The target is a 2'-5' RNA ligase from Actinomycetes.

Target sequence: MTFGVAIAVPEPFGERLRARRASFGDPAAAQIPSHITLLPPDQVTEDGLDDLAARLEHVAARTAPFEVTLQGTGTFRPVSPVVFVAVSRGIAEAGVLAADLRAALDAPEPLFPFHPHVTVAHHLDDAALDHAYATLEDFGCDFDVTEVALYLHREGEGWSTHRTFALEGPRPG

Starting minibinder sequence: MKKKRRRYLNIIIYRKDGSAIFSFPASESVKNMTLKEVLLAFDSQYDFDFSDEDVEDLLDRLDENEDEYVIVIEETEDDDDD

Here is the predicted structure of the unmutated complex.
Amino acid sequence: MTFGVAIAVPEPFGERLRARRASFGDPAAAQIPSHITLLPPDQVTEDGLDDLAARLEHVAARTAPFEVTLQGTGTFRPVSPVVFVAVSRGIAEAGVLAADLRAALDAPEPLFPFHPHVTVAHHLDDAALDHAYATLEDFGCDFDVTEVALYLHREGEGWSTHRTFALEGPRPG
Amino acid sequence: MKKKRRRYLNIIIYRKDGSAIFSFPASESVKNMTLKEVLLAFDSQYDFDFSDEDVEDLLDRLDENEDEYVIVIEETEDDDDD
């Protein structure tokens, strides 16, 4: 089965962004909630799931909560047919967390830099992507990141939150 | 300072009309990859949001449009100024 590790966008912003993604015609809106990816999807067996969860919990337990700001739209076109809402604050903290999670799982180094975002339109034509870009250009919100989520994709069920892990590390002092 | 970390290749994409539309740092490993492999890796790293959408459809569309873009890979060193 496939797993992913992400920050779930909390309500009410998570559902607002998912509803927008649906309105742009992106079928992924029905398959997964709004999130900021920390580790891209990878494979796990049922037997490996408890060890995976324990490693994620260990990282979370030593990571302090931090604030994220989502603001404005971006795109990776033409390399990727995507429109996203950018993380404008909390990038460094999310990057450290992503690196710590990667290290805990012995995951390979990424080919590209960490660039946290919330996808709101993917694999649509340019007109639909332009519309998504303009519609959410003025979007903005702030929230505290207090947990990381482990998502599983099971054939026939789509993506679902399997577990969350509280960030319980000491705050810088 | 933490700016002297590693060398990056810089991926620059031009349309056939000569406009520069994309520039993004990448690991040196991309120099040995095909355009398809680079675009798949990029989509998987940045735009994969746990959707089970078929990445092969993306590759097919990129194959149909491969000659619309020119990818130039240039070496960039991160932060070795001053």
């Amino acid at each position: 089965m496939t797993f992913g590790v992400a920050i779930a966008v909390p309500e009410p912003f998570g559902e607002r962004l998912r509803a927008r993604r649906a309105s742009f015609g992106d079928p992924a809106a029905a398959q997964i909630p709004s999130h900021i990816t920390l580790l891209p999807p990878d494979q796990v067996t049922e037997d490996g799931l408890d060890d995976l969860a324990a490693r994620l919990e260990h990282v979370a337990a030593r990571t302090a909560p931090f604030e994220v700001t989502l603001q404005g739209t971006g795109t990776f076109r033409p390399v990727s047919p995507v429109v996203f809402v950018a993380v404008s604050r909390g990038i460094a903290e999310a990057g450290v967390l992503a690196a710590d999670l990667r290290a805990a799982l012995d995951a390979p180094e990424p080919l590209f830099p960490f660039h946290p975002h919330v996808t709101v339109a993917h694999h649509l034509d340019d007109a639909a992507l332009d519309h998504a870009y303009a519609t959410l250009e003025d979007f903005g919100c702030d929230f505290d990141v207090t947990e990381v989520a482990l998502y599983l994709h099971r054939e026939g069920e789509g993506w679902s939150t399997h577990r969350t892990f509280a960030l319980e590390g000491p705050r810088p002092g | 300072m933490k700016k002297k970390r590693r060398r990056y290749l810089n991926i620059i994409i031009y349309r056939k009309d000569g406009s520069a539309i994309f520039s993004f740092p990448a690991s040196e490993s991309v120099k040995n990859m095909t355009l398809k492999e680079v675009l798949l890796a990029f989509d998987s790293q940045y735009d994969f949001d746990f959707s089970d959408e078929d990445v092969e459809d993306l590759l097919d569309r990129l194959d149909e449009n491969e000659d619309e873009y020119v990818i130039v890979i240039e070496e960039t060193e991160d932060d070795d100024d001053d």

All structures and binding outcomes here are computed predictions, with no laboratory measurements behind them.

Is predicted binding impaired by proline in place of Val38 and phenylalanine in place of Leu39 in the starting binder? Yes, severely, so the starting design remains the incumbent. Both positions lie in the binder's second helix, where Val38 grazes target Phe112 and Leu39 rests against target Val79. The candidate cannot be placed reliably on the target. Proline may disrupt the helix and phenylalanine may crowd the interface, but their effects cannot be separated.

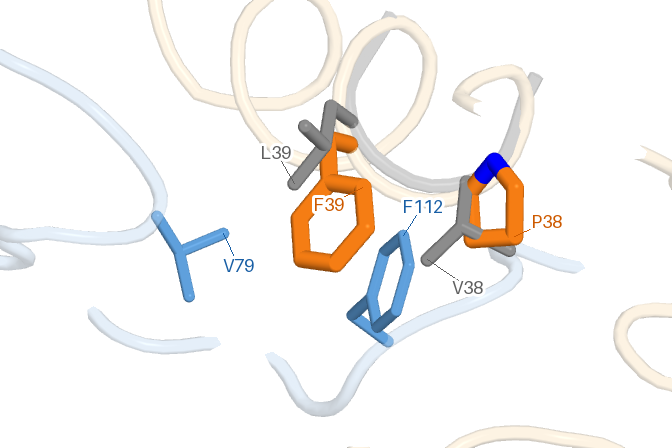
Binder Pro38 and Phe39 are shown with target Val79 and Phe112, with old side chains in gray, new ones in orange and target residues in blue. Dashes in these pictures mark polar contacts in a single prediction; the text follows the consensus of the predictions, so the two can differ.

Does a binder with valine in place of Leu39 and tyrosine in place of Glu53 hold on to the target more tightly? Seemingly not; its predicted grip stays similar, and neither mutation is kept. The shorter valine only brushes target Val79, while Tyr53, in the binder's third helix, reaches target His123 where glutamate had no lasting partner. A small loss and a small gain may cancel.

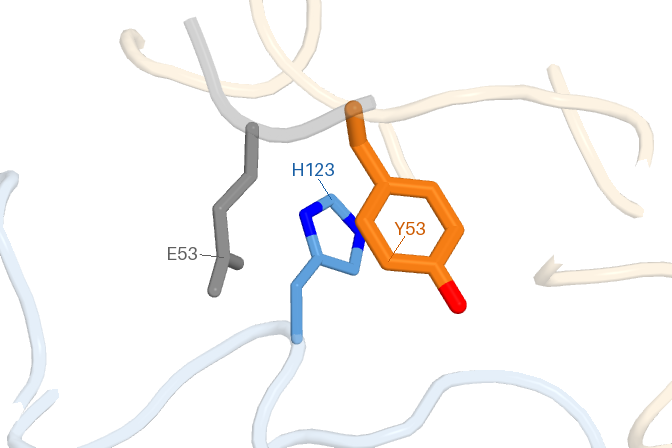
Tyrosine in place of binder Glu53 appears beside target His123, with the old binder superimposed on the new pose.

How would you categorise arginine in place of binder Val30 with phenylalanine in place of Tyr69: affinity-enhancing, affinity-reducing or affinity-neutral? Affinity-reducing, by prediction, so the incumbent stays. Val30, in the first helix, leans on target Phe112, and Tyr69, in the third strand, on target Pro78. No dependable complex emerges for the candidate. A long, charged arginine may suit the nonpolar contact poorly, though losing the tyrosine hydroxyl could also matter.

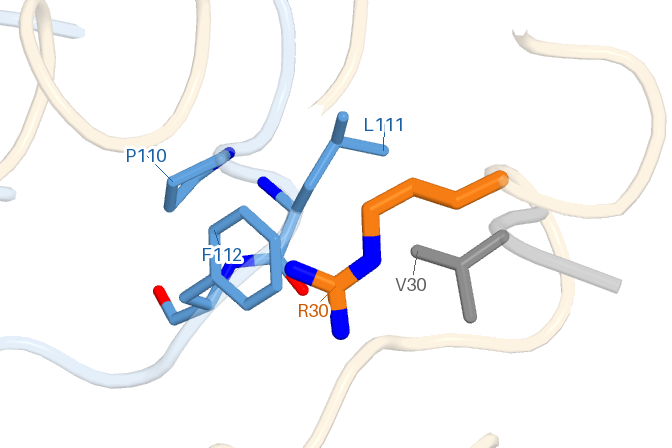
Arginine in place of binder Val30 is overlaid on the earlier pose near target Pro110, Leu111 and Phe112.

Is binding preserved with glutamate in place of binder Pro25 and isoleucine in place of Val55? It is predicted to be preserved and improved, and this candidate becomes the incumbent. Glu25, in the second strand, meets target Pro113 as proline did, and position 55, in the third helix, has no persistent target contact either way. Binder Ala41 and Asp43 gain packing against target Phe112 and Ser80 respectively, while binder Phe24 loses target Phe76 and Pro113. These mixed changes do not clearly explain the gain.

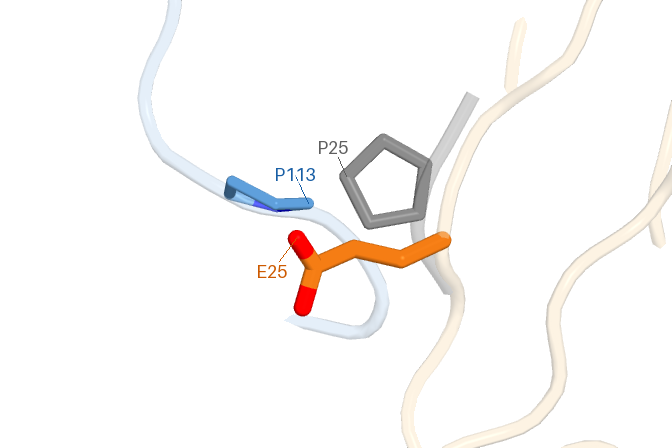
Glutamate in place of binder Pro25 is shown with target Pro113.

Do leucine in place of binder Phe22, leucine in place of Phe50 and valine in place of Leu58 favour binding or disfavour it? They favour it in the model, and all three are carried forward. Leu22, in the second strand, still covers target Phe76 and Val79. Loop residue Leu50 settles against target Pro81 and His123, where phenylalanine only skimmed the histidine, and Val58, in the third helix, firms up glancing contacts with target Val79 and Pro81. The binder shifts, and its Gln45 gains hydrogen bonds to the backbone of target Leu111 and Phe112. Smaller nonpolar side chains may allow closer seating, though no single mutation can be credited.

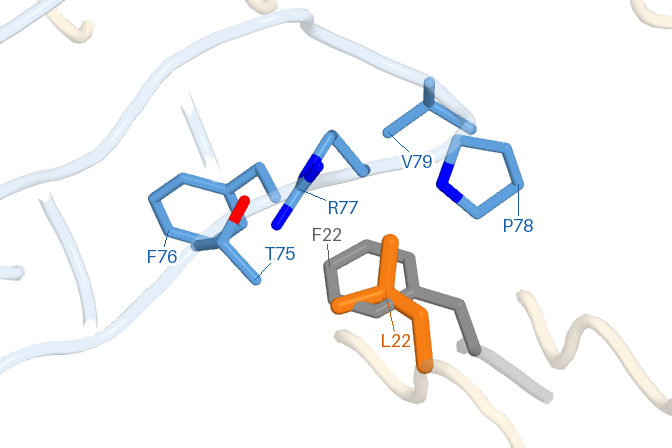
Leucine in place of binder Phe22 is shown with the target stretch from Thr75 to Val79.

Would a binder with glutamate in place of both Ala26 and Gln45 outcompete the incumbent? No, it is predicted to lose by a wide margin and is set aside. Position 26, in the second strand, gives up target Phe112, and binder Leu22 leaves target Phe76 and Val79 for Phe112. Glu45, in the second helix, retains hydrogen bonds to the backbone of target Leu111 and Phe112. One possible cost is drawing negative charges out of water beside this nonpolar patch.

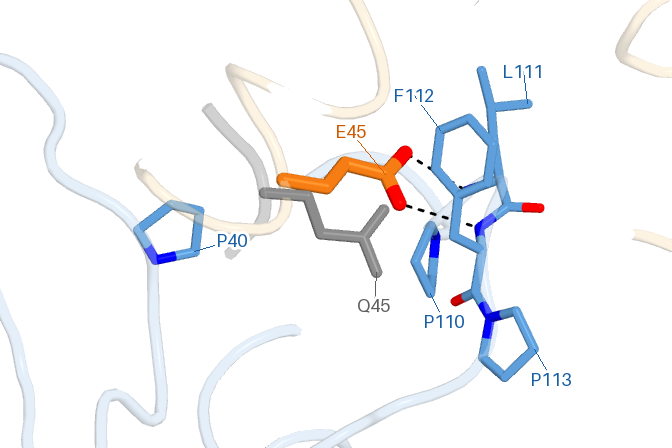
Glutamate in place of binder Gln45 is shown with target Pro40 and Pro110 through Pro113.

Is predicted binding impaired by serine in place of binder Ala26 and proline in place of Ala41? Yes, greatly, and the incumbent stands. Both alanines nestle against target Phe112, whereas the candidate has no trustworthy bound arrangement. Proline lacks the backbone hydrogen needed for bonding within the second helix, and serine brings a polar group to an aromatic contact; either could be responsible.

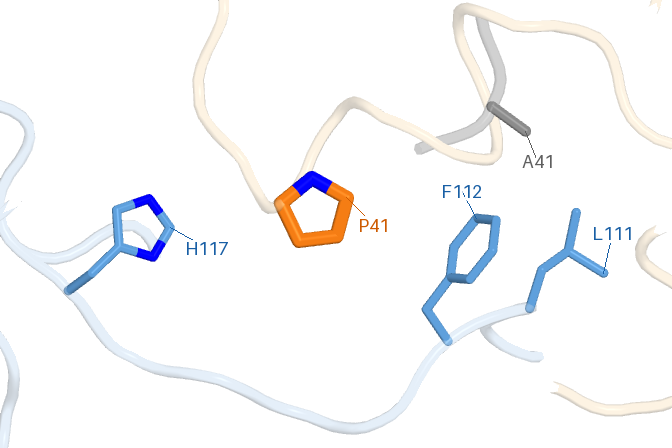
Proline in place of binder Ala41 is overlaid on the earlier pose near target Leu111, Phe112 and His117.

Does the binder hold on more tightly with valine in place of its Glu25, isoleucine in place of Asp47 and lysine in place of Arg61? Seemingly not; its modelled grip loosens sharply, and the mutations are dropped. Val25 still meets target Pro113. Loop residue Asp47, however, hydrogen-bonds to target His35 and Thr37, which an isoleucine side chain cannot do; Ile47 lies against target Val82 and His122 in a shifted pose. Lys61, in the third helix, fails to keep arginine's salt bridge to target Asp126. Losing these polar links plausibly drives the decline.

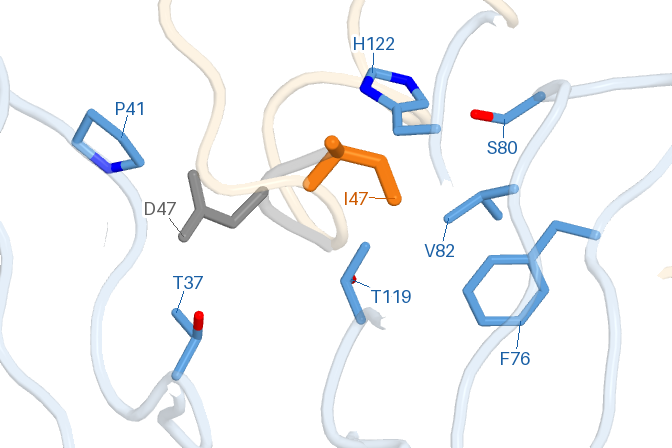
Isoleucine in place of binder Asp47 is shown among target residues including Thr37, Pro41, Val82 and His122.

Is alanine in place of binder Leu39, with leucine in place of Phe42, affinity-enhancing, affinity-reducing or affinity-neutral? Affinity-reducing, as computed, so neither is adopted. Ala39 scarcely reaches target Val79, although Leu42, on the same helix, picks it up and keeps target Phe76 and Phe112. Despite new hydrogen bonds elsewhere, binder Asp47, Leu50 and Val58 lose target His35, Pro81 and Val79 respectively. Trimming both side chains may leave this helix face underfilled.

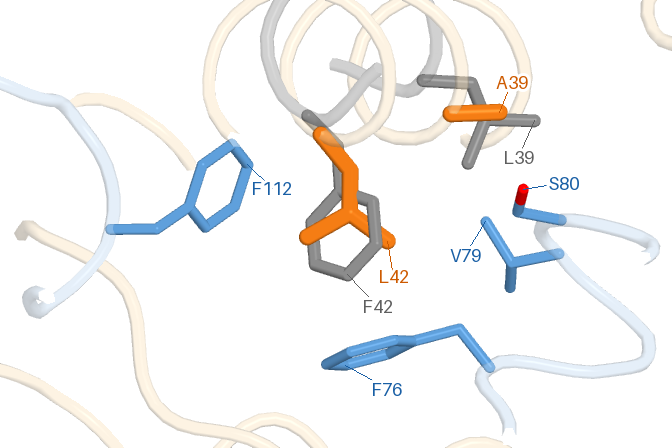
The binder mutations to Ala39 and Leu42 are shown with target Phe76, Val79, Ser80 and Phe112.

Is binding preserved with lysine in place of binder Phe48, alanine in place of Val58 and lysine in place of Arg61? No, it is predicted to fall steeply, and the incumbent remains. Loop residue Phe48 fits against target Phe76, Val82 and His117, Val58 covers target Val79 and Pro81, and Arg61 pairs with target Asp126. The candidate finds no convincing placement, perhaps because it sacrifices nonpolar packing and alters a salt bridge at once.

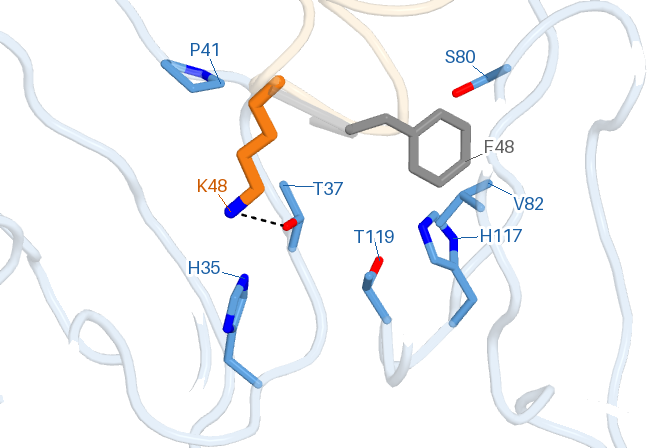
Lysine in place of binder Phe48 is shown among target residues including Ser80, Val82 and His117.

Do histidine in place of binder Leu39 and isoleucine in place of Tyr46 favour binding or disfavour it? They are predicted to disfavour it strongly and are discarded. Tyr46, in the second helix, sits among target Phe112, His115 and His117 and hydrogen-bonds to the backbone of target Pro113. Isoleucine has neither its ring nor its hydroxyl, and histidine is a more polar neighbour than leucine for target Val79. Either could explain why the candidate's bound position is uncertain.

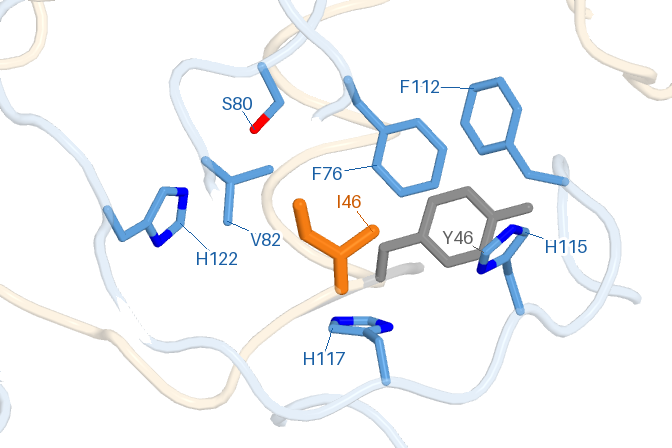
Isoleucine in place of binder Tyr46 is shown among target residues including Phe112, His115 and His117.

Would a binder with phenylalanine in place of Glu25 and asparagine in place of Ser44 outcompete the incumbent? No, it is expected to lose, and it is not kept. Phe25 maintains the contact with target Pro113 without adding a partner, and Asn44, in the second helix, only skims target Pro40 and Pro41. Binder Phe48 gains target Ser80 while binder Leu50 loses target His123. The contacts offer no clear cause.

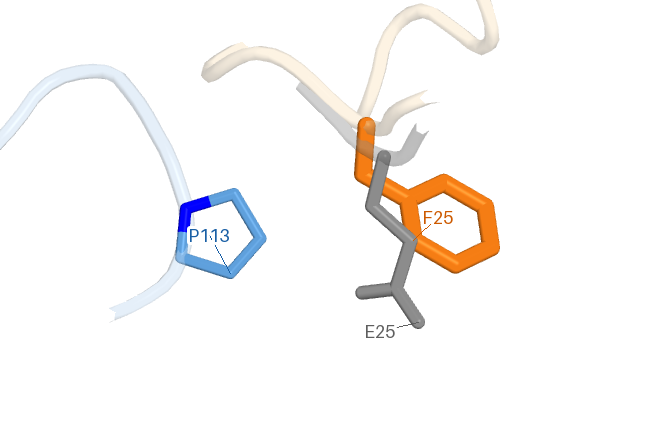
Phenylalanine in place of binder Glu25 is shown with target Pro113.

Is modelled binding impaired by proline in place of binder Phe24, lysine in place of Tyr46 and alanine in place of Leu50? Yes, badly, leaving the incumbent unchanged. Pro24, in the second strand, loses target Phe112, and Ala50 loses target Pro81 and His123. The binder moves, with Lys46 lying against target Phe76 and Val82 instead of filling tyrosine's niche. Lost packing and a strand distorted by proline are both plausible contributors.

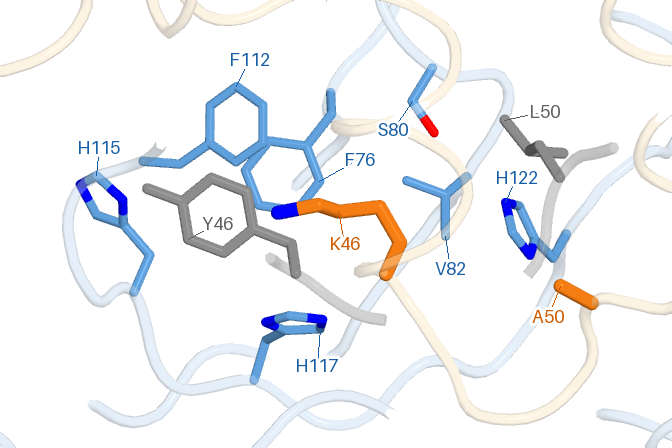
The binder mutations to Lys46 and Ala50 are shown among target residues including Phe76, Val82, Phe112 and His117.

Does the binder hold on more tightly with asparagine in place of its Asp49 and isoleucine in place of Leu62? Seemingly not; its predicted grip loosens, so the incumbent stays. Loop position 49 grazes target His122 either way, but Ile62, in the third helix, loses leucine's contact with target Pro78. Branching nearer the backbone may limit its reach, although removing the charge at position 49 could also contribute.

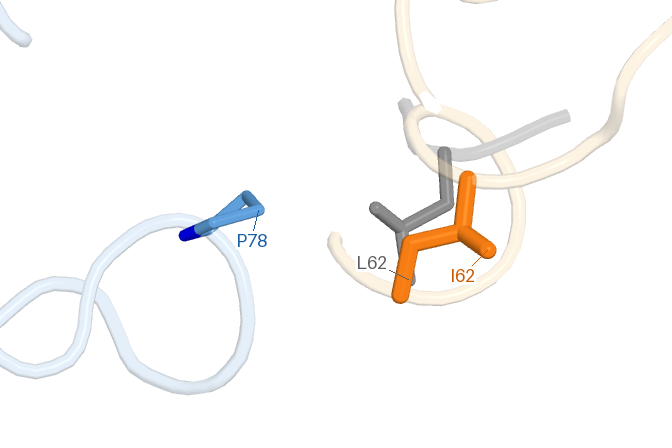
Isoleucine in place of binder Leu62 is shown with target Pro78.

How would you categorise leucine in place of binder Glu28 with lysine in place of Ser44: affinity-enhancing, affinity-reducing or affinity-neutral? Affinity-enhancing, by prediction, making this the new incumbent. Position 28, in the first helix, has no stable target partner before or after. Where serine only brushed target Pro40, the longer Lys44 hydrogen-bonds to the backbone of target Pro41. Target His122 also gains a backbone hydrogen bond with binder Asp49 and packing from binder Leu50, which leaves target His123. Lysine's reach is an appealing explanation, but it is not tested alone.

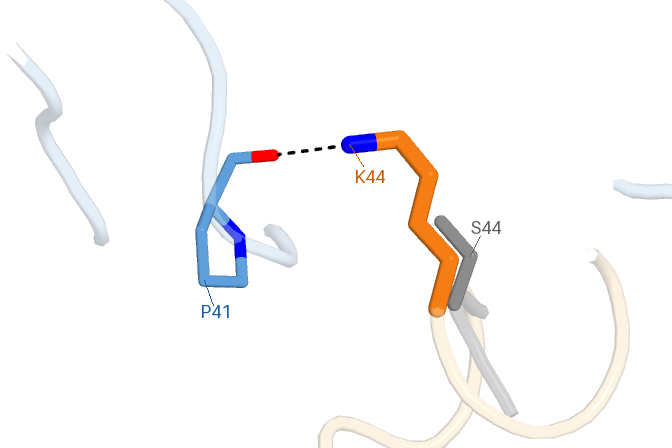
Lysine in place of binder Ser44 is shown with target Pro41.

Is binding preserved with leucine in place of binder Met1 and alanine in place of Ile21? Preserved and improved, the model suggests, and both are carried forward. The terminal residue makes no lasting target contact, and Ala21, in the second strand, skims target Arg77 and Pro78 as isoleucine did. Binder Phe24 gains target Val79, and binder Leu50 gains target Ser80. The benefit seems indirect, perhaps because less bulk at the rim lets neighbours settle.

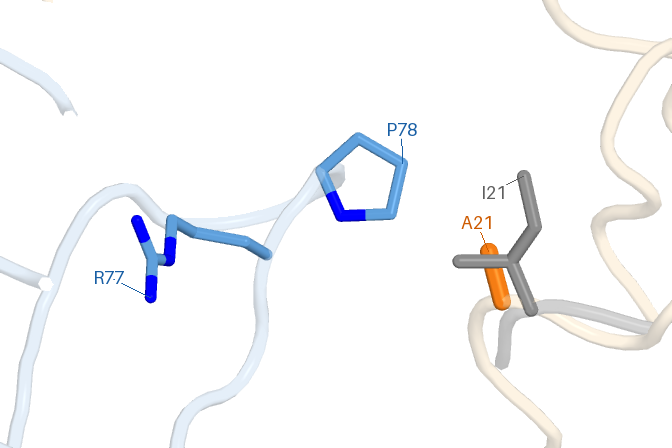
Alanine in place of binder Ile21 is shown with target Arg77 and Pro78.

Do arginine in place of binder Asn10, glutamate in place of Ser23 and methionine in place of Asp78 favour binding or disfavour it? Neither, it seems; predicted binding is about the same, and the incumbent is retained. These positions, in the first strand, second strand and tail, make no sustained target contact before or after, which probably explains their tolerance.

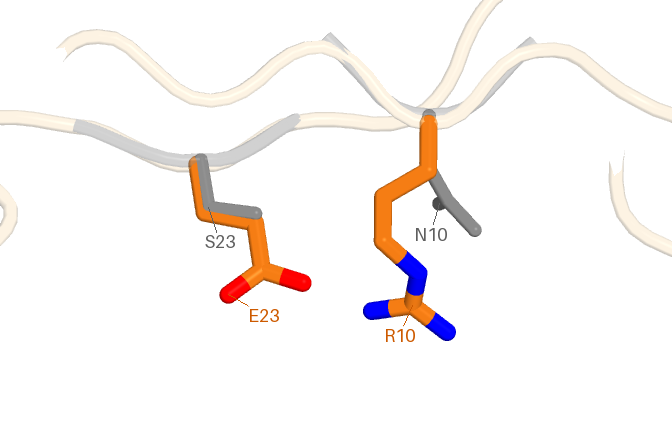
The binder mutations to Arg10 and Glu23 are shown, with no target residue near enough to draw.

The best design overall carries Leu1, Ala21, Leu22, Glu25, Leu28, Lys44, Leu50, Ile55 and Val58, and is predicted to bind far better than the starting binder.

Its sequence is: LKKKRRRYLNIIIYRKDGSAALSFEASLSVKNMTLKEVLLAFDKQYDFDLSDEDIEDVLDRLDENEDEYVIVIEETEDDDDD

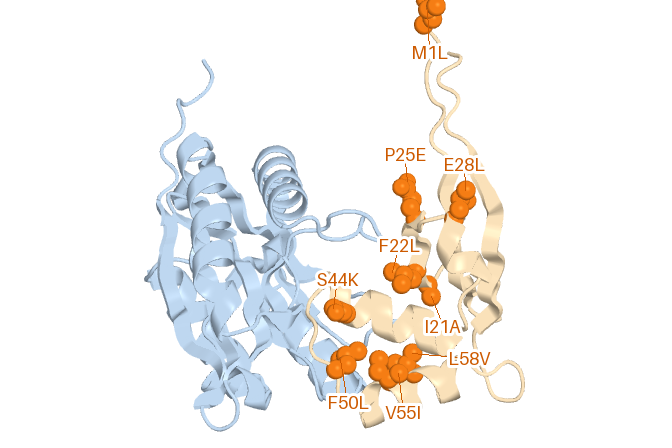
The final complex shows the target in pale blue and the binder in pale orange, with side chains that differ from the start as orange spheres.

The predictions favour a binder that covers two largely nonpolar target loops. Around target Leu111 and Phe112, that means an aromatic Phe24, a small Ala26 and aliphatic Val30 and Val38 on the binder. Along target Phe76 to Val82, it means medium-sized nonpolar side chains at binder positions 22, 39, 50, 58 and 62. The binder's aromatic Phe42, Tyr46 and Phe48 fill the region between these loops.

The favoured polar groups have specific partners: binder Gln45 bonds to the backbone of target Leu111 and Phe112, binder Asp47 to target His35 and Thr37, and binder Asp54 to target His123, while binder Arg61 pairs with target Asp126. Lysine at binder position 44 and alanine at 21 accompany predicted gains, although the lysine's hydrogen bond is not a steady feature of the final complex.

The predictions disfavour new prolines within the contacting helix or strand, added charges against nonpolar patches, and removal of the central aromatics or polar anchors. Because every candidate combines mutations, these preferences for individual positions remain inferences.